# A minibinder against an Aspergillus SnoaL-like protein

The target was a SnoaL-like domain-containing protein from Aspergillus, possibly just one domain of it. The site was a face of β-strands with neighbouring loops, approached by a 70-residue minibinder.

Target sequence: MSSVNLGQMGDGSGAQVATMQFIQQFYTLLDGESPEAAQEWSDMFADDAEFVTPVQTLGGRQAIRAQREEFWTQFPGLKHQPVRVYVSPFSPLDVVVINSYEFTGKDGQHVLSHTAAEFRLVESKDNRLVVQRLEIFLDPTVLGWK

Starting binder: MLERLKELLEKAEKGEITEEEVKELAEMAMASDDPLLKFLGILFNPKFGKVNPYMVKQFLEDMIRKEEEQ

The predicted pose of the binder on its target:
Amino acid sequence: MSSVNLGQMGDGSGAQVATMQFIQQFYTLLDGESPEAAQEWSDMFADDAEFVTPVQTLGGRQAIRAQREEFWTQFPGLKHQPVRVYVSPFSPLDVVVINSYEFTGKDGQHVLSHTAAEFRLVESKDNRLVVQRLEIFLDPTVLGWK
Amino acid sequence: MLERLKELLEKAEKGEITEEEVKELAEMAMASDDPLLKFLGILFNPKFGKVNPYMVKQFLEDMIRKEEEQ
Repeated sequence: MSSVNLGQMGDGSGAQVATMQFIQQFYTLLDGESPEAAQEWSDMFADDAEFVTPVQTLGGRQAIRAQREEFWTQFPGLKHQPVRVYVSPFSPLDVVVINSYEFTGKDGQHVLSHTAAEFRLVESKDNRLVVQRLEIFLDPTVLGWK
Repeated sequence: MLERLKELLEKAEKGEITEEEVKELAEMAMASDDPLLKFLGILFNPKFGKVNPYMVKQFLEDMIRKEEEQ
């Protein structure tokens, strides 16, 4: 499976370039395994943002940050690789990213799976992009969720 | 398969693709041995209610490109 170079996607417009750069930074910080990266990552969300997964809905930056810290504790070393990006023709702020992700399971087996992340971005009052809503589609049994 | 995909792409571009045809596309993707296409077929299942029109068109373009690479 080949990965996508986010810097080469989109039509080259300033708005699409900003969105692609935001998405690249988002996953760089998401894959960080430190309190500092978790804080910077959660700061990319609006204060009242909604984060939806197959097993839970989280509201607000503090809950979103805490989930990230819990996640890397359960899955140390798990990394995301964007492999497809779908940008709405109606708004560069509506984006679906398809990732592959990999980790080592309990039995030492290498696991490769996919997730889709539906982003709704907005501009904050200081003219930076933030995530207002993120919805994740994935098979929860791959992660042992239920 | 390539001819049917091109028919579906034309329908999607005209806004005429039906939910039944999106299901047909999803089934073709799930039959693929490509894990990414299998995942996309699951994502496009109408039961999730999250399919959007621009993803269908782009998905069709991806499937056509893959078929033409063979």

All structures and binding outcomes here were computed by a model, not measured. Each trial altered the best design so far, called the parent. Initially, binder helix 3 lay across the target's strands from Val83 to Phe137, while helix 4 covered target Tyr86 and the loop at Ser88 and Pro89.

## Helix 3 on the strands

Consider first Pro35→Ile and Phe39→Ile, both in helix 3. Relative to the parent, predicted affinity was lowered. Pro35 had grazed target His114, and Phe39 had rested against target Ile98, His114, Thr115 and Ala116. The variant could not be placed reliably, leaving the cause unclear.

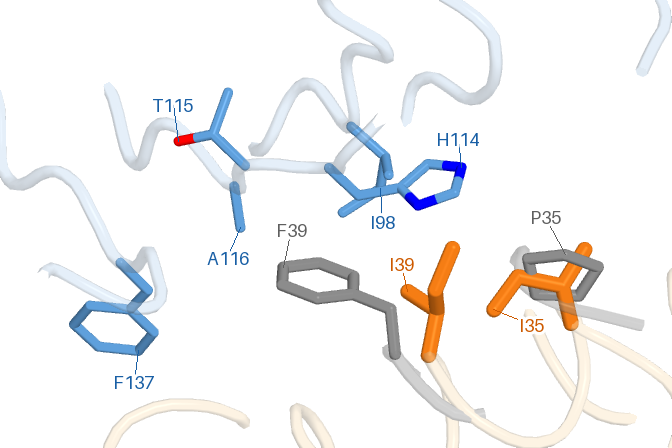
Pro35→Ile and Phe39→Ile overlaid on the parent's pose near target Ile98, His114 and Ala116, with old side chains gray, new ones orange and target residues blue. Here and below, any dashes link polar atoms that lie close in one sampled model; the text goes by what most predictions agree on, which may be fewer bonds.

With Leu36→Gln, the modelled association seemed to deteriorate. Leu36 had touched target Val83 and His114, and the glutamine variant had no dependable pose. A neutral amide may have surrendered nonpolar contact without adequate compensation.

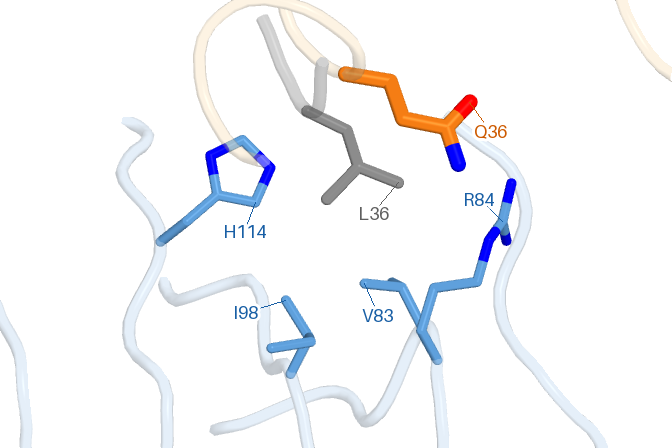
Leu36→Gln overlaid on the parent's pose near target Val83, Arg84 and His114.

## The loop and the strand margins

In our computational screen, Tyr54→Trp in helix 4 was predicted to strengthen binding. Tyrosine had reached target Ser88 and Pro89; tryptophan also covered Tyr86, Val87, Phe90 and Val96. The broader ring probably buried more of this largely nonpolar surface, and binder Gln58 gained a hydrogen bond to the target's Val87 backbone. This variant became the parent.

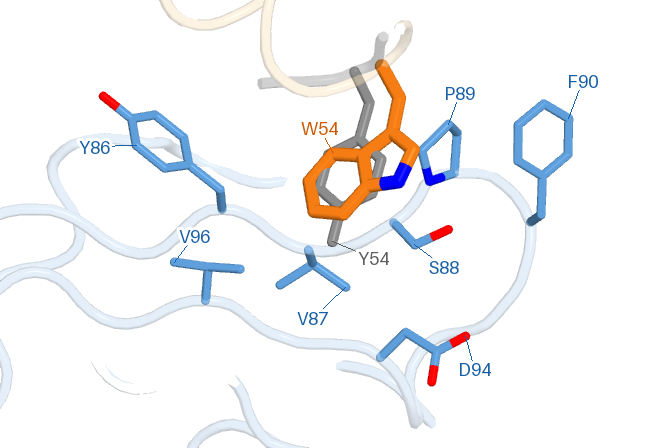
Tyr54→Trp beside target Tyr86 through Phe90.

Next came Leu36→Glu and Pro46→Lys in helix 3, which raised predicted affinity. Glu36 kept target Val83, traded His114 for Ile98 and formed a salt bridge with Arg84. Lys46 lay against target Phe137, where proline had made no lasting contact. Charge pairing or lysine's long hydrocarbon stem could have helped, but the whole pose also shifted. Both substitutions were carried forward.

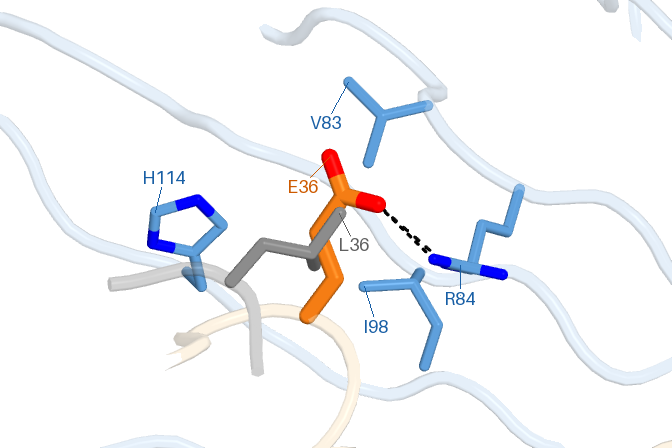
Leu36→Glu near target Val83, Arg84 and Ile98.

With Asn52→Asp in the binder's loop and Trp54→Tyr, the computed association seemed to deteriorate. Asp52 hydrogen-bonded to target Ser88, whereas asparagine had no steady partner. Tyr54, however, retained only target Ser88 and Pro89, and the lost coverage may have outweighed the new bond. The parent stayed.

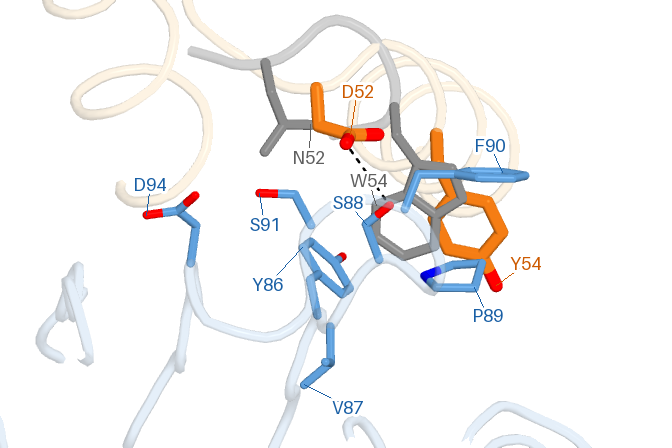
Asn52→Asp and Trp54→Tyr near target Ser88, Pro89 and Phe90.

Leu40→Val in helix 3, paired with Trp54→Tyr, was predicted to weaken binding greatly. Valine kept leucine's target partners, Tyr86 and Ile98, but Tyr54 no longer reached Tyr86 or Val87. Shrinking both side chains may have loosened the fit around target Tyr86.

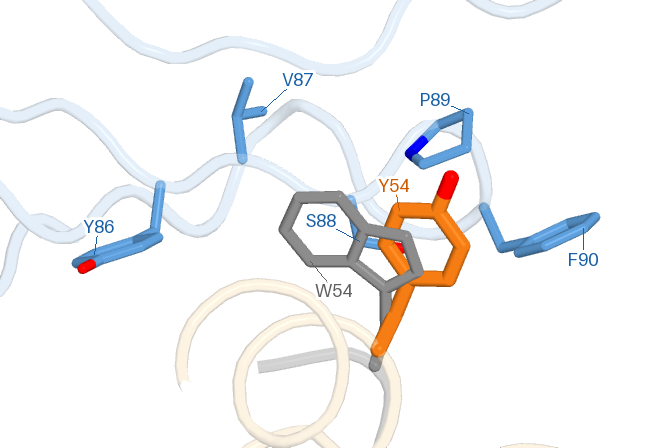
Trp54→Tyr beside target Tyr86 through Phe90.

## The central face and its edges

Consider Phe39→Leu together with Met55→Phe in helix 4. Predicted affinity fell. Leu39 kept target His114 and Thr115 but lost Phe137 and Leu138. Phe55 still met target Tyr86 and Val96, exchanging Val95 for Asp94. Either the reduced reach at 39 or the rigid ring at 55 could have been responsible.

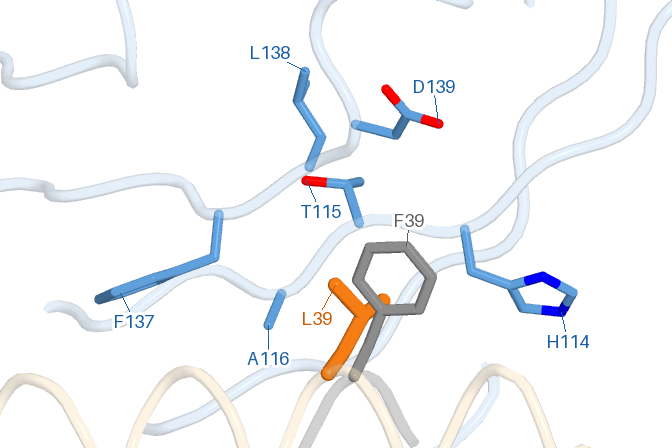
Phe39→Leu near target His114, Thr115, Phe137 and Leu138.

With Leu40→Phe and Lys46→Arg, the modelled association deteriorated sharply. Leu40 had sat against target Tyr86 and Ile98, and Lys46 against Phe137. Arginine preserved the charge, whereas phenylalanine might have crowded the interface, but no trustworthy pose emerged to show this.

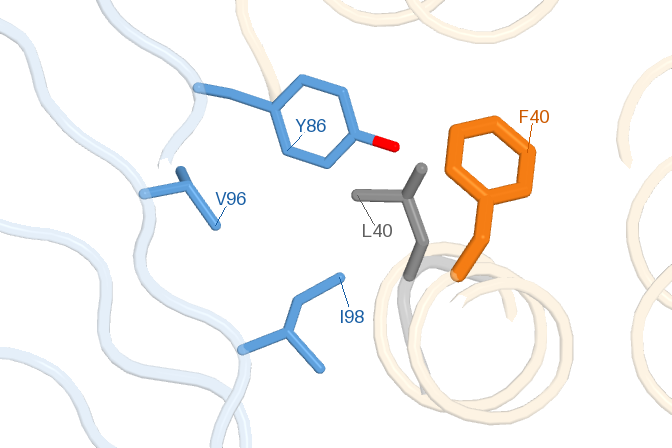
Leu40→Phe near target Tyr86, Val96 and Ile98.

Trp54→Tyr alone was predicted to weaken binding. Tyrosine touched target Val87, Ser88 and Pro89 but gave up Tyr86 and Phe90. This isolated reversal supported the value of the larger ring and suggested that it explained part of the losses in both earlier pairs containing Tyr54.

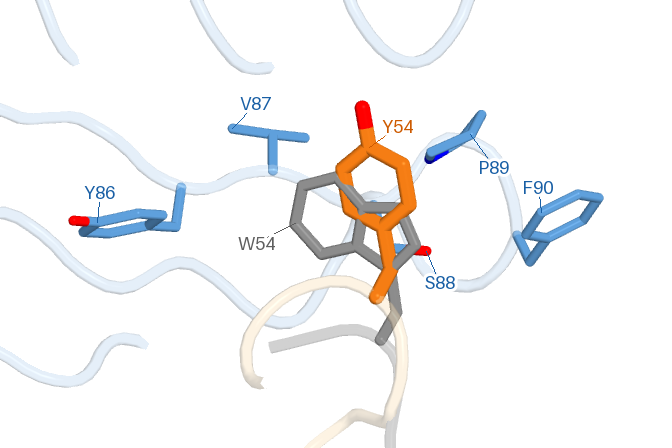
Trp54→Tyr beside target Tyr86, Pro89 and Phe90.

The next trial combined Leu43→Met in helix 3 with Met55→Ala, and predicted affinity dropped steeply. Leu43 had contacted target Val96, Ala116 and Phe137, while Met55 had covered Tyr86, Val95 and Val96. Alanine could have left a cavity, although the variant's placement was too uncertain to tell.

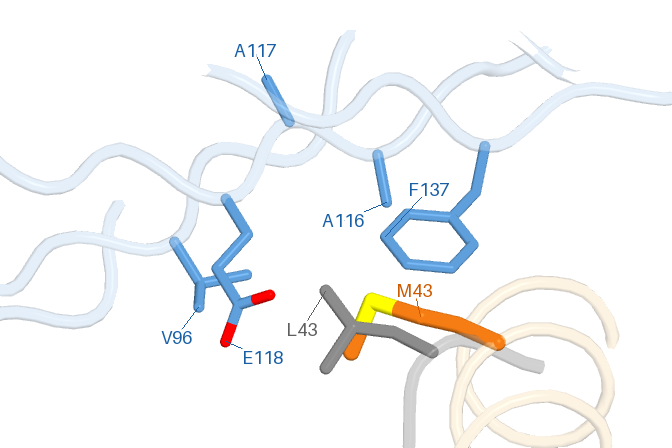
Leu43→Met near target Val96, Ala116 and Phe137.

With Phe39→Ile and Leu40→Val, the computed association seemed to improve, and both were kept. Ile39 lost target Phe137 but added Ile98 and Ala116, retaining His114, Thr115 and Leu138. Val40 kept only target Ile98. Binder Lys38 gained a salt bridge with target Asp139, and Gln58 again bonded to the Val87 backbone. The smaller side chains may have let helix 3 settle more snugly. Each had appeared in a less favourable pair, so context probably mattered.

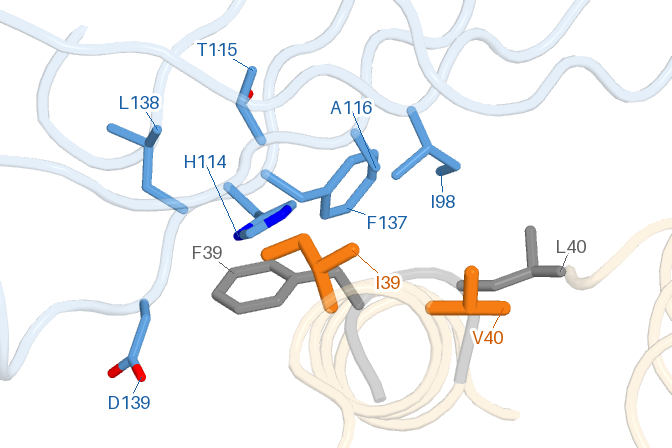
Phe39→Ile and Leu40→Val near target Ile98, His114, Ala116 and Leu138.

## Around target Arg84

Glu36→Lys with Asn52→Asp was predicted to strengthen binding, and this variant became the parent. Lys36 kept target Val83 but lost glutamate's salt bridge to Arg84. Asn52 had brushed target Glu118, while Asp52 had no persistent partner. These contacts did not explain the gain. Elsewhere, binder Val40 reached target Tyr86, Trp54 reached Asp94, and binder Arg65 no longer lay near the like-charged Arg84, suggesting an indirect benefit.

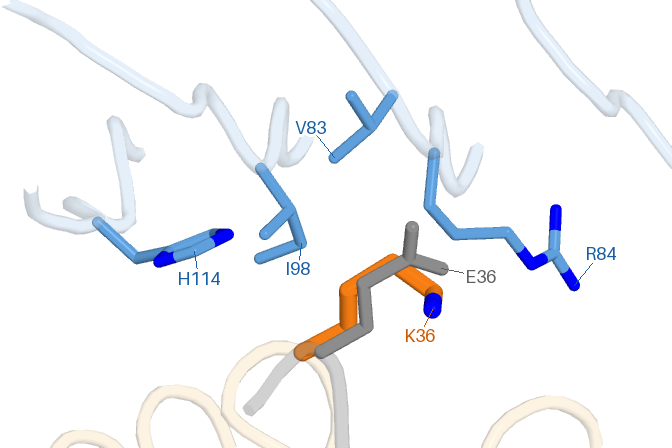
Glu36→Lys near target Val83 and Arg84.

Consider Asp62→Trp in helix 4. Predicted affinity was greatly lowered. Aspartate had formed a salt bridge with target Arg84 and a hydrogen bond with Tyr86. Tryptophan touched both but made neither bond, and binder Arg65 again approached Arg84. This spot appeared to need a carboxylate more than added bulk.

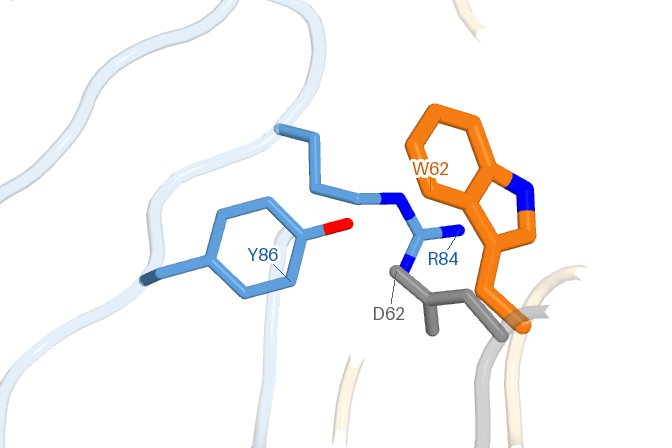
Asp62→Trp beside target Arg84 and Tyr86.

With Lys36→Tyr and Leu43→Ile, the modelled association worsened markedly. Tyr36 extended beyond target Val83 to Arg84 and Ile98 and hydrogen-bonded to Tyr86. Ile43 added target Val96 and Ala116 to Phe137. Yet binder Val40 lost target Tyr86, Trp54 lost Asp94, and Gln58 lost its backbone bond. The new contacts may have come at the expense of the overall fit.

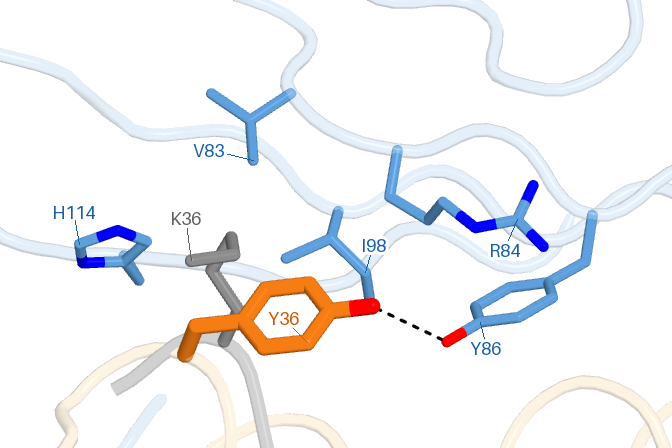
Lys36→Tyr near target Val83, Arg84, Tyr86 and Ile98.

## Around target Phe137

Leu43→Phe with Lys46→Arg was predicted to leave binding about unchanged, so the parent stayed. Phe43 kept target Phe137 and added Val96, Ala116 and Glu118, while Arg46 lay against Phe137 as lysine had. More contact brought no evident gain. Arginine's tolerance here pointed tentatively to Phe40 as the earlier pair's problem.

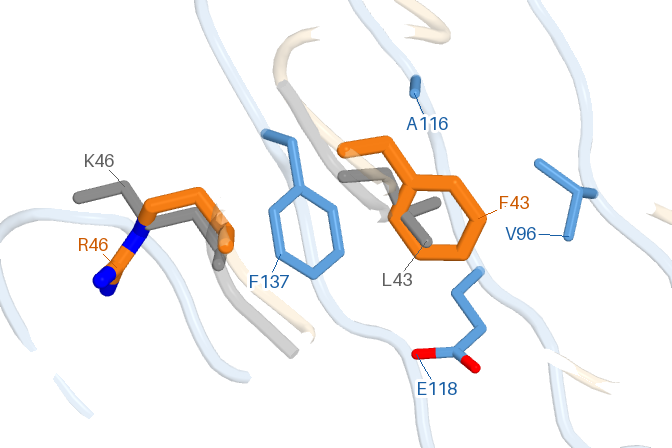
Leu43→Phe and Lys46→Arg near target Val96, Ala116, Glu118 and Phe137.

Consider Ile39→Phe with Lys47→Tyr, also in helix 3. Predicted affinity fell substantially. Ile39 had fitted among target Ile98, His114, Thr115, Ala116 and Leu138, and Lys47 had formed a salt bridge with Glu118. Lost charge pairing or crowding could have contributed, but the model found no convincing pose.

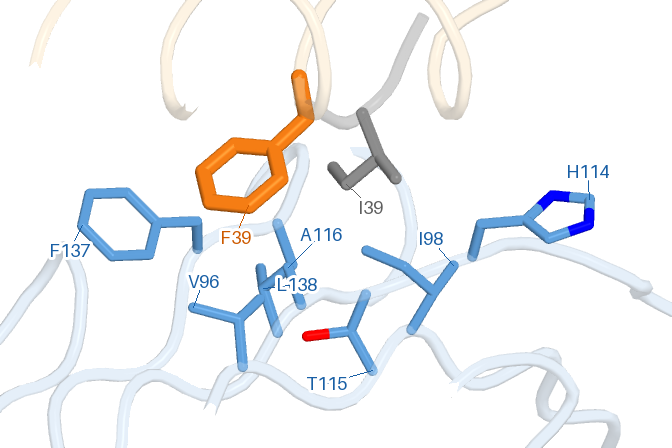
Ile39→Phe near target Ile98, His114, Ala116 and Leu138.

## What the target wants from a binder

The best design came from the Glu36→Lys and Asn52→Asp trial. It had a confidently modelled interface and was predicted to bind far better than the start, differing by Leu36→Lys, Phe39→Ile, Leu40→Val, Pro46→Lys, Asn52→Asp and Tyr54→Trp.

Final binder: MLERLKELLEKAEKGEITEEEVKELAEMAMASDDPKLKIVGILFNKKFGKVDPWMVKQFLEDMIRKEEEQ

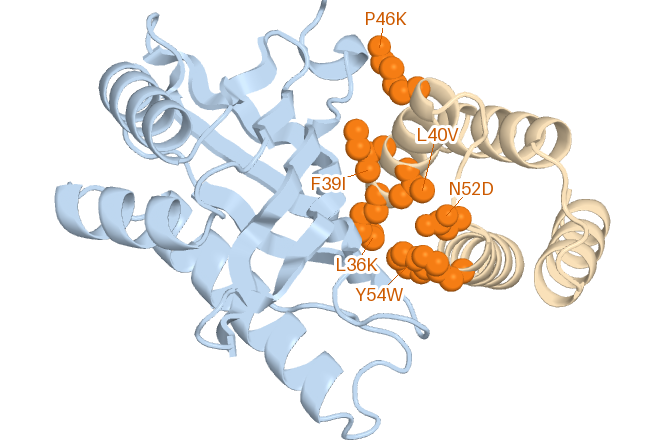
The final complex, with the target pale blue, the binder pale orange and side chains that differ from the start as orange spheres.

The predictions most clearly favoured two features of binder helix 4: tryptophan at 54, spread across target Tyr86 through Phe90, and aspartate at 62, paired with Arg84 and Tyr86. Between them, the best design kept flexible, nonpolar Met55 against target Tyr86 and Val96, and Gln58 bonded to the Val87 backbone.

On helix 3, the predictions favoured compact Ile39 and Val40 together over target Ile98 and its neighbours. Binder Leu43 and Lys46 covered target Phe137, with phenylalanine and arginine tolerated as a pair, while Lys47 complemented target Glu118. Position 36 accommodated either charge beside target Val83.

The clearest substitutions to avoid, by these predictions, were glutamine at binder position 36, tyrosine at 54 and tryptophan at 62. Tyr36, Phe40, Tyr47 and alanine or phenylalanine at 55 were also suspect, though each was tried only in a pair.